The surface this binder covers spans several strands and the neighbouring helices and loops of a CENP-V/GFA domain-containing protein from Gammaproteobacteria. It mixes hydrophobic side chains with polar and charged ones.

The target's sequence: MLKGQCLCGEVAYQYDGELTEVAICHCSQCRRAQGTPFVTNAPVNMDQLTFLSGEHLLKDYFATENKRRVFCSNCGSPIFSQRMDKLDTVRLRLGTFTTPISHTPDYHIYHSDRVEWFDCVAGIPTYAEGNPE

The starting design, a helical minibinder of 83 residues: GPPEAVARILEAIDRSPDRTEFFRALREQDVRDLGPFYIQAIVARLAKHGLFPDAAELEEILSHFSPESRGDFLYALSRVAAR

Computed backbone of the complex, before any changes:
């Protein structure tokens, strides 16, 4: 059982199923929509997704006519996106999971749009908590 | 609660694309205060089957919802119809 929530915790959900795949998307719309250099998302069957709280806080945005991006209107957390030509599926944002994110990413999309350093961060300094001054 | 009510409505849409089962499910289930996620799920299933309500049907559908949920239904319907 997957569970997740927005930053403020008012929107909470569960998914009664297993992830079949996880994508890393590098496209500019995903980067702008989430304020990150890339995003992770997974397609899930909309019928197996249940909102436990905060459904009334969900709001959508259409950057293009074919795709809506749904977020918590209280805290701004992106929750999922949905193609309007694939209405039975939503793509959950893995960063909202409260259960362990154990499914390894399966592929990249729009990899040519990635930030140049995406592949080069393995050797940089690592701090278990905030960085020292 | 809402997940169970919506599941029965979605099943009704799937079973009978002539809308008869959908309207029966609306009368039997408590849908008054459904939020935008579940309302979008219902609208999406209607659109999948090409079951766009006419004016009289729309009036009946909306009568089952609270004023806020009516707005959500109309919004969701407009977004799938625009395609």
């Amino acid at each position: 059982m997957l569970k997740g929530q927005c930053l403020c915790g008012e929107v909470a959900y569960q998914y009664d199923g297993e992830l079949t795949e996880v994508a890393i998307c590098h496209c500019s719309q995903c980067r702008r929509a989430q304020g990150t250099p890339f995003v992770t998302n997974a397609p899930v069957n909309m019928d197996q997704l249940t909102f436990l709280s905060g459904e009334h806080l969900l709001k959508d945005y259409f950057a293009t006519e074919n795709k809506r991006r749904v977020f918590c209107s209280n805290c701004g957390s992106p929750i999922f996106s949905q193609r309007m030509d694939k209405l039975d599926t939503v793509r959950l944002r893995l960063g909202t999971f409260t259960t362990p994110i154990s499914h390894t990413p399966d592929y990249h999309i729009y990899h040519s749009d990635r930030v140049e350093w995406f592949d080069c961060v393995a050797g940089i300094p690592t701090y278990a908590e905030g960085n020292p001054e | 609660g809402p997940p169970e009510a919506v599941a029965r409505i979605l099943e009704a849409i799937d079973r009978s694309p002539d809308r008869t089962e959908f309207f029966r499910a609306l009368r039997e289930q408590d849908v008054r205060d459904l939020g935008p996620f579940y309302i979008q799920a219902i609208v999406a299933r209607l659109a999948k089957h090409g079951l766009f309500p006419d004016a009289a049907e729309l009036e009946e559908i909306l009568s089952h919802f609270s004023p806020e949920s009516r707005g959500d239904f109309l919004y969701a319907l407009s977004r799938v119809a625009a395609r």

Both the structures and the verdicts on whether binding rises, falls or holds are computed rather than measured. Each candidate is made from, and compared with, the best design so far, called the parent.

Problem. The binder takes A to K at position 41, in helix 3, and R to L at position 79, in helix 5. A41 grazes target M46, and R79 rests on target F62. Is predicted binding up, down or flat?

Solution. Up, and this candidate becomes the parent. K41 lies against target M46 and hydrogen-bonds to the backbone of M46, D47 and L49, while L79 keeps the F62 contact. Lysine's amino group suits backbone carbonyls and plausibly explains the gain, though neither replacement is tested alone.

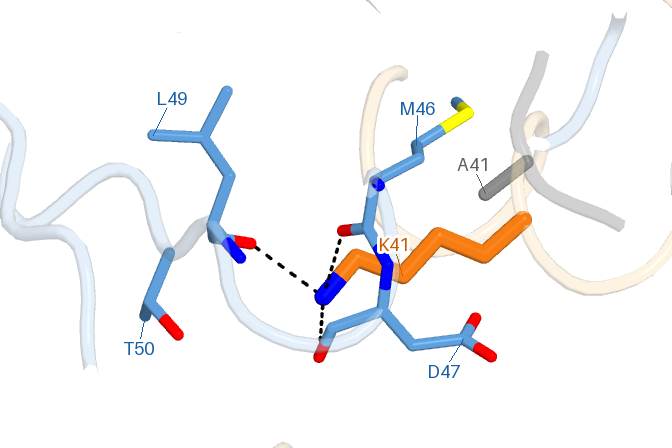
A to K at position 41 near target M46, D47, L49 and T50, with the old side chain gray, the new one orange and target residues blue. Each close-up shows one of several predicted models, with close polar atoms joined by dashes; a bond that most other predictions lack is treated as absent in the text.

Problem. Binder G35, in the loop before helix 3, lightly brushes target E55 and H56. Is predicted binding diminished by G to S at position 35?

Solution. Yes, greatly, so the parent stays. The model cannot place this candidate reliably. The loop may need a backbone shape that glycine adopts easily, or it may lack room for a side chain.

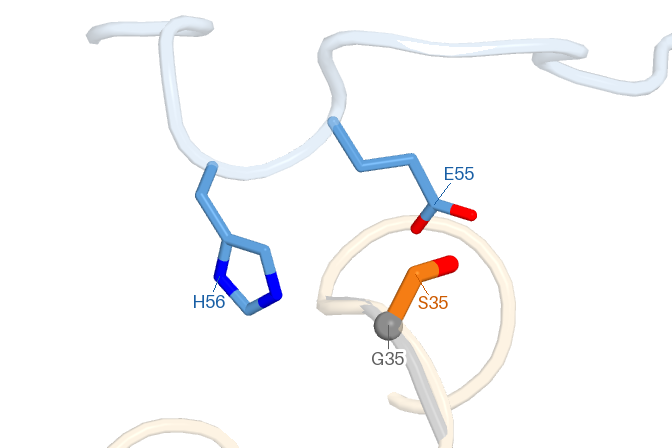
G to S at position 35, laid onto the parent's pose beside target E55 and H56.

Problem. Binder R45, in helix 3, forms a salt bridge with target D47, and the binder's terminal R83 leans on target M84. How would you rate R to N at position 45 together with R to K at position 83?

Solution. Very harmful to predicted binding, with no dependable docking arrangement. Asparagine is short and neutral, so loss of the salt bridge is the likelier cause, although the two effects are not separated.

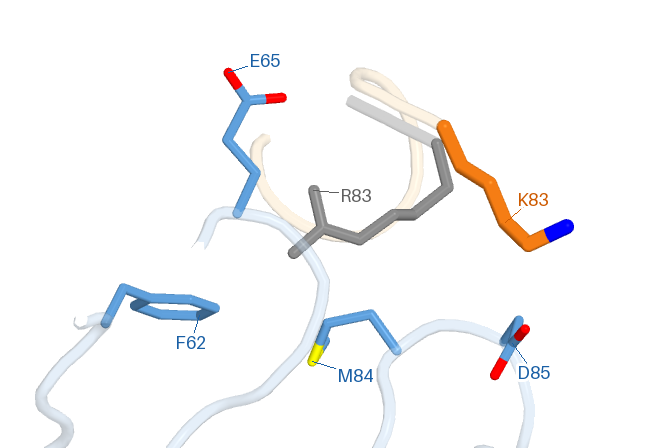
R to K at position 83, with target F62, E65, M84 and D85.

Problem. The binder's helix 3 receives Y to P at position 38 and K to E at position 41. The backbone of Y38 hydrogen-bonds to target E55, and K41 bonds to the target backbone at M46, D47 and L49. Does the pair improve or worsen modelled binding?

Solution. It worsens it severely in the model, and no convincing complex emerges. Proline has no backbone NH to donate, and glutamate cannot donate hydrogen bonds to carbonyls and may repel target D47. Either could be enough.

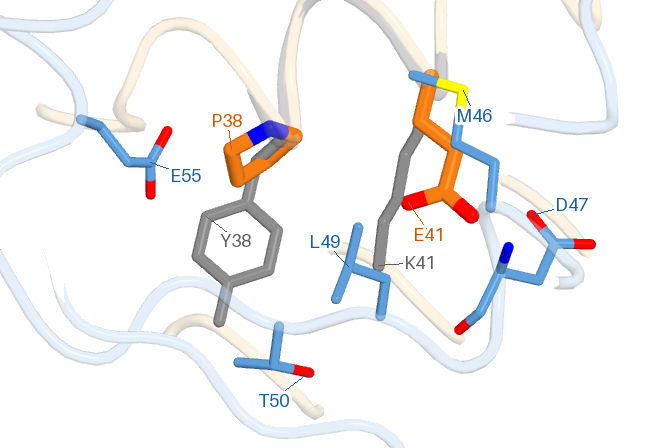
Y to P at position 38 and K to E at position 41, overlaid on the parent's pose with target M46, D47, L49, T50 and E55.

Problem. R83, at the binder's tail, lies against target M84. What is your call on R to S at position 83: keep, cut or indifferent?

Solution. Indifferent; predicted binding is about flat, and the parent stays. S83 hardly reaches M84, which suggests that the arginine's contact contributes little.

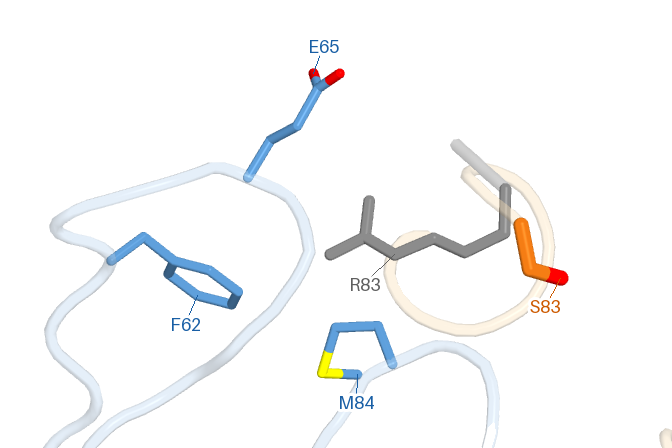
R to S at position 83, near target F62, E65 and M84.

Problem. Binder P36, at the start of helix 3, sits against target E55 and H56, while binder K41 bonds to the backbone around target M46. After P to Y at position 36 and K to R at position 41, is predicted binding up, down or flat?

Solution. Down, and the candidate's placement is uncertain. Tyrosine may be too bulky, or arginine's broad tip may fit the carbonyls less well than lysine's compact one.

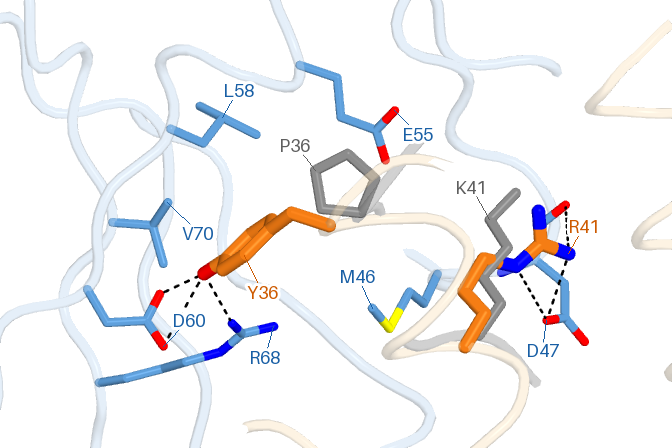
P to Y at position 36 and K to R at position 41, among target residues including M46, D47, E55, D60 and R68.

Problem. The next candidate carries G to N at position 35, where the binder's glycine just skims target E55 and H56. Is computed binding diminished?

Solution. Yes, sharply, and no trustworthy pose results. Asparagine tolerates some of the backbone angles typical of glycine, so this result hints that space matters too.

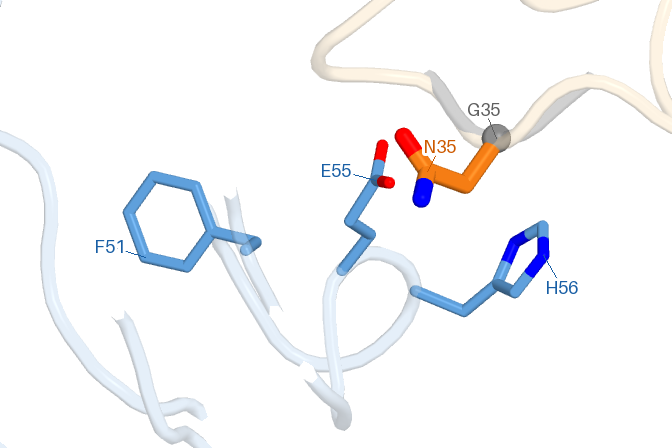
G to N at position 35, superimposed on the parent's pose with target F51, E55 and H56.

Problem. How would you rate G to Y at position 35, which puts an aromatic ring where the binder has only glancing contact with target E55 and H56?

Solution. Very harmful, most likely: the prediction settles on no clear complex. Small, medium and large side chains all fare badly here, pointing to a need for glycine itself.

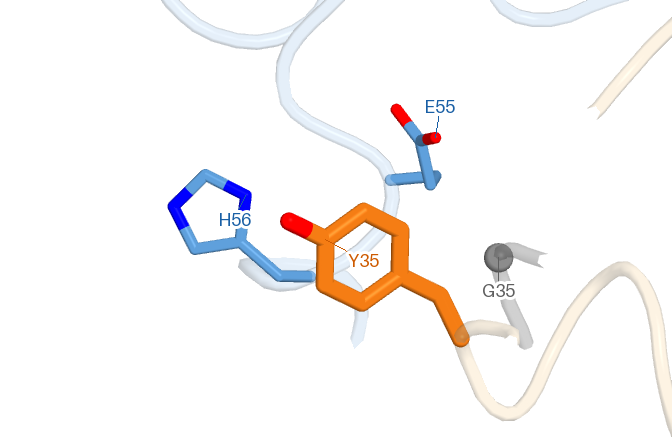
G to Y at position 35, beside target E55 and H56.

Problem. Binder A47, in helix 3, has no consistent contact with the target. Can you tell whether A to W at position 47 improves or worsens predicted binding?

Solution. Neither; it looks neutral, and the parent keeps its alanine. W47 only grazes target L87, so the position probably lies at the rim, where bulk is tolerated but adds little.

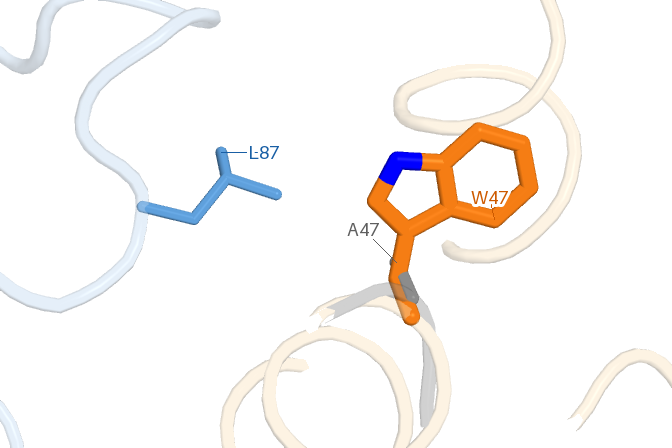
A to W at position 47, with target L87.

Problem. Binder F37, in helix 3, nestles among target M46, L49, F51, E55 and F80, and its backbone bonds to E55. Binder E68, in helix 5, touches and hydrogen-bonds to target H56. For F to L at position 37 with E to Q at position 68, is the call keep, cut or indifferent?

Solution. Cut; predicted binding worsens greatly, leaving no reliable pose. Leucine probably underfills the hydrophobic patch that the ring covers, though losing the charge at position 68 may also matter.

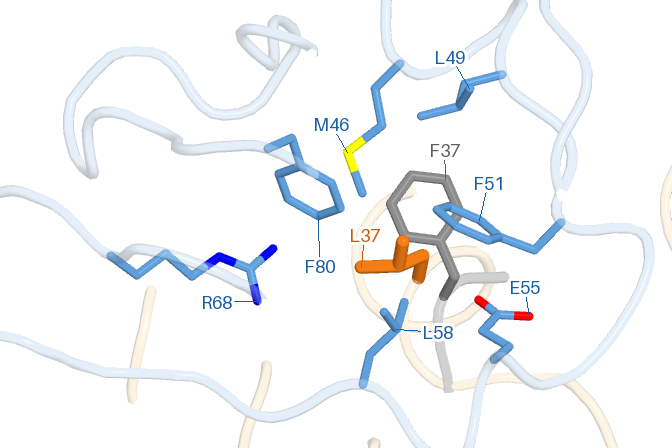
F to L at position 37, among target M46, L49, F51, E55, L58, R68 and F80.

Problem. This candidate combines G to Y at position 35 with R to Y at position 83. G35 brushes target E55 and H56, and R83 rests on target M84. Is expected binding up, down or flat?

Solution. Far down, without a credible docked structure. Y35 alone causes a similar fall, so little can be inferred about Y83 except that it brings no rescue.

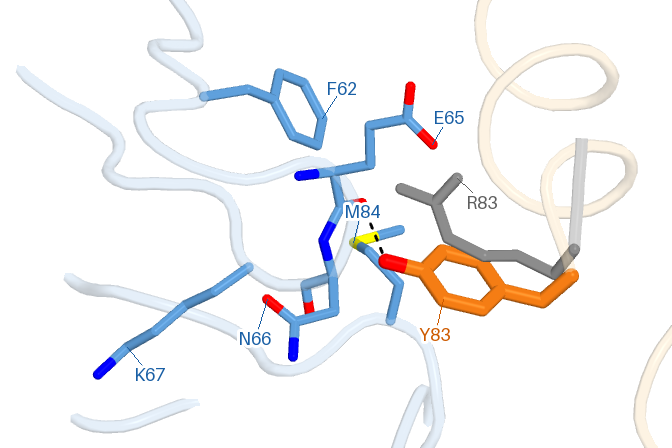
R to Y at position 83, near target F62, E65, N66, K67 and M84.

Problem. Binder L10, in helix 1, makes marginal contact with target D47. Is predicted binding diminished by L to D at position 10?

Solution. Yes, diminished, and the binding mode is unresolved. Aspartate may repel D47, or removing leucine may loosen the packing of the binder's own helices.

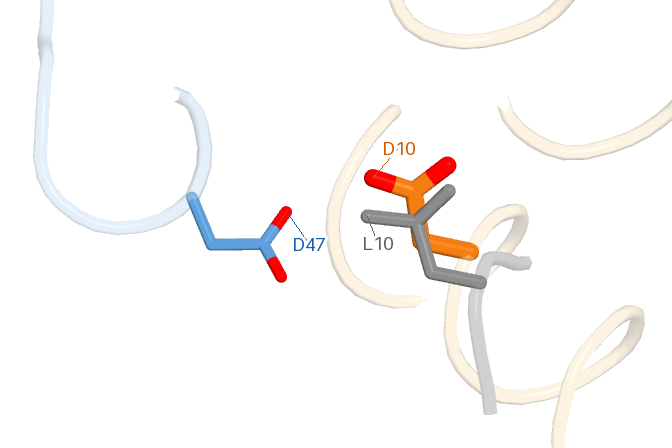
L to D at position 10, with target D47.

Problem. Binder P36 opens helix 3 and presses against target E55 and H56. How would you rate P to S at position 36?

Solution. Highly beneficial, by the prediction, and this becomes the parent. The binder shifts, and S36 hydrogen-bonds to target D60 and R68. Binder G35 gains a backbone bond to target E55, and binder Y38 settles on target F51. Binder Y75 gives up its bond to target D60 and takes over from binder L79 against target F62. A small hydroxyl side chain seems to suit the charged pair and allow better seating.

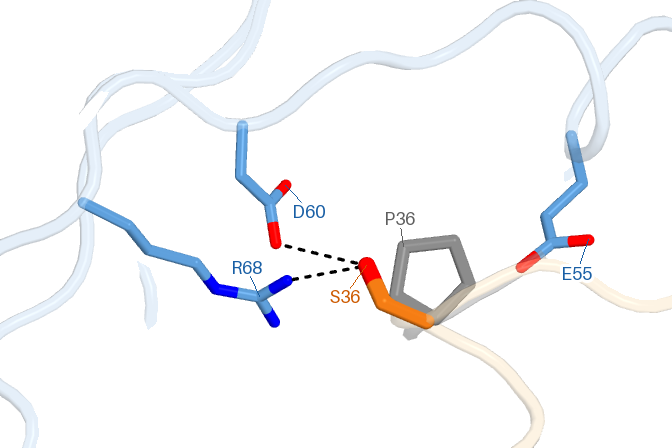
P to S at position 36, with the old binder laid onto the new pose near target E55, D60 and R68.

Problem. Binder K41 now touches target M46 and bonds to the backbone of M46 and L49, while binder L79 lies on target M84 and L87. Do K to T at position 41 and L to I at position 79 improve or worsen predicted binding?

Solution. They worsen it greatly in the model. I79 keeps the leucine's partners, but T41 loses the hydrogen bonds and scarcely reaches M46. The missing lysine is therefore the likelier cause.

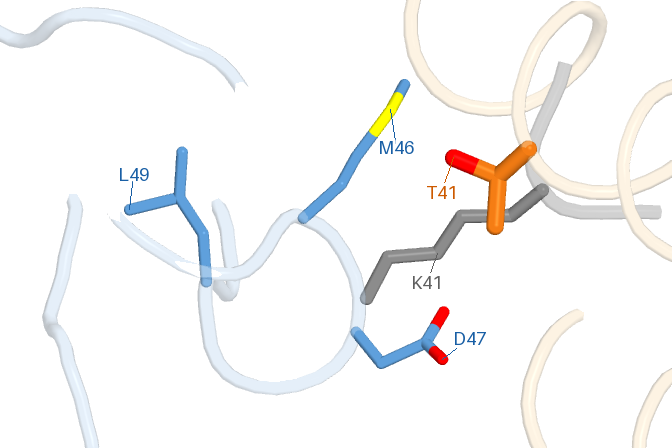
K to T at position 41, beside target M46, D47 and L49.

Problem. Binder Y38 rests on target F51 and E55, bonding to the backbone of F51 and, through its own backbone, to E55. Binder K41 bonds to the backbone of target M46 and L49. What is the call on Y to K at position 38 with K to F at position 41: keep, cut or indifferent?

Solution. Cut; computed binding falls steeply, and no pose can be trusted. Lysine lacks tyrosine's ring and phenylalanine lacks lysine's donor group, so both replacements may contribute.

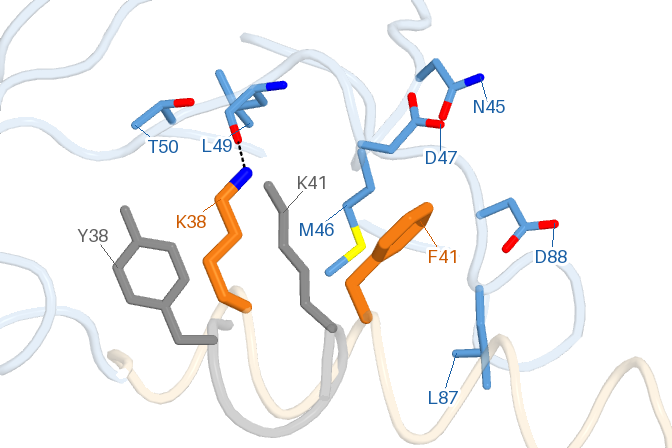
Y to K at position 38 and K to F at position 41, with target residues including M46, D47, L49, T50 and L87.

Problem. Binder A47 has no lasting target contact, and binder R83 now hydrogen-bonds to the backbone of target M84. After A to G at position 47 and R to Q at position 83, is predicted binding up, down or flat?

Solution. Up, and both replacements pass into the parent. Q83 lies against target L87, while G47 still has no regular partner. The tail may sit more comfortably, but the contacts do not clearly explain the gain.

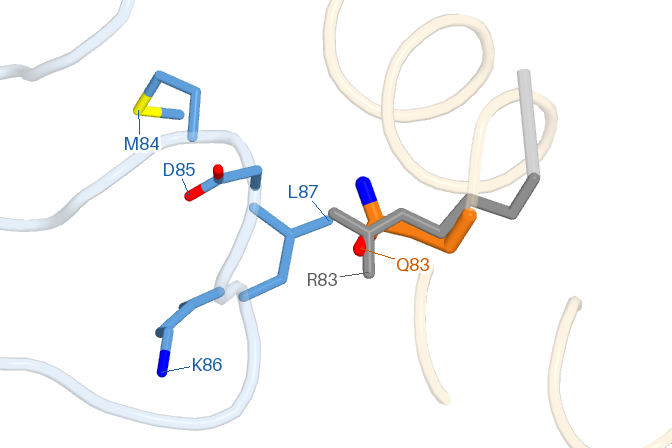
R to Q at position 83, near target M84, D85, K86 and L87.

Problem. Binder Y38 contacts and hydrogen-bonds to target F51 and E55, and binder Q83 touches target L87. Is predicted binding diminished by Y to M at position 38 with Q to I at position 83?

Solution. Yes, diminished. M38 retains only the backbone bond to E55, and I83 moves to target M84. The binder shifts, gaining some contacts, including a bond from its Y75 to target D60, but losing the hydrogen bonds of its G35 and S36. Tyrosine's hold on F51 may help set the pose, although I83 could share the blame.

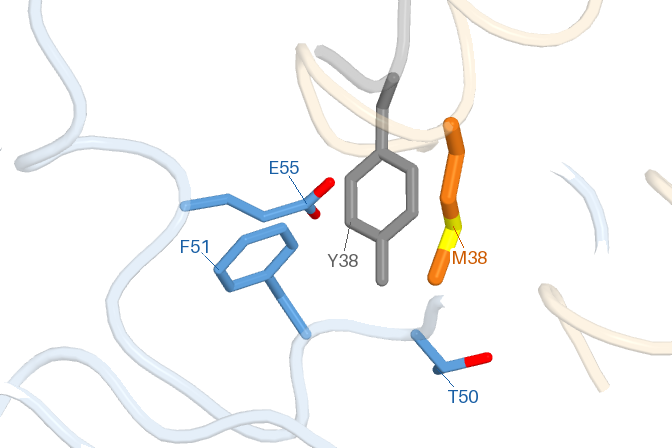
Y to M at position 38, with target T50, F51 and E55.

Problem. Binder S36 bonds to target D60 and R68. Binder Q40, a turn further along helix 3, touches target M46 and bonds to target R68 and Q82. How would you rate S to D at position 36 with Q to W at position 40?

Solution. Very harmful to predicted binding, so the parent stays. D36 forms a salt bridge with target R68 and a backbone bond to target E55, but sits close to the like charge of D60. W40 lies on target R68, M84 and L87 without glutamine's hydrogen bonds, and binder L79 and Q83 lose touch with L87. Repulsion, lost bonds and crowding could each contribute.

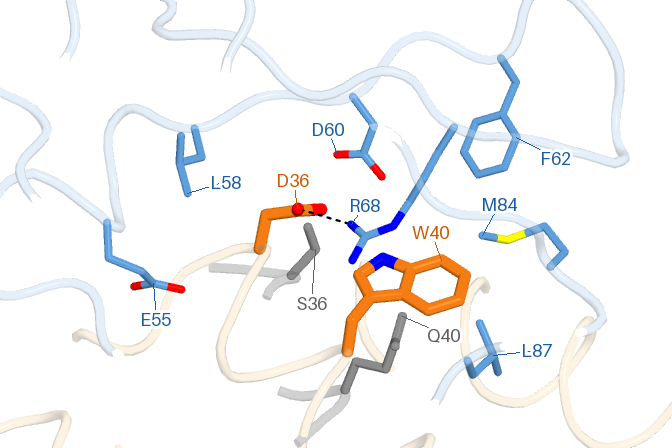
S to D at position 36 and Q to W at position 40, among target residues including E55, D60, R68, M84 and L87.

The best design overall: GPPEAVARILEAIDRSPDRTEFFRALREQDVRDLGSFYIQKIVARLGKHGLFPDAAELEEILSHFSPESRGDFLYALSLVAAQ

It carries P to S at position 36, A to K at position 41, A to G at position 47, R to L at position 79 and R to Q at position 83. Its predicted binding is far better than the starting design's, and its interface is modelled with confidence.

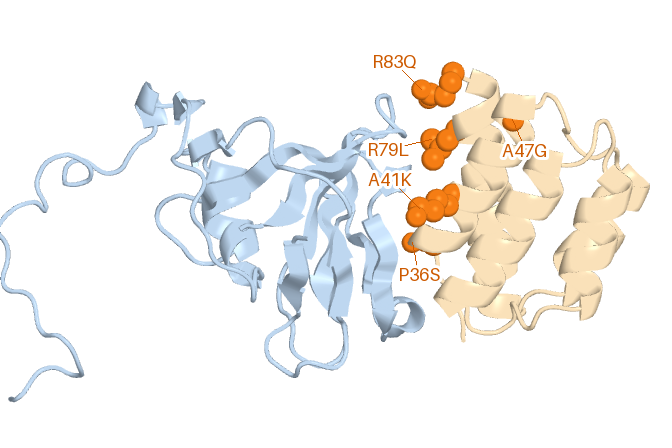
The whole final complex, with the target pale blue, the binder pale orange and side chains that differ from the start shown as orange spheres.

The predictions favor an interface carried by the binder's helix 3 and the loop entering it. They call for glycine at position 35 and a small, neutral hydrogen-bonding side chain, serine, at 36, facing target D60 and R68. On the evidence of paired replacements, they also favor phenylalanine at 37 for the hydrophobic patch, tyrosine at 38 for target F51, glutamine at 40 for target R68 and Q82, lysine at 41 for the backbone of target M46 and L49, and arginine at 45 for target D47.

At the rim, binder Y75, L79 and Q83 cover target F62, M84 and L87, and binder positions 47 and 83 allow some variety. The predictions argue against a side chain at 35 or an acid at 10 and, less directly, against bulk or negative charge at 36, bulk at 40, and removing the rings at 37 and 38, the lysine at 41 or the positive charge at 45.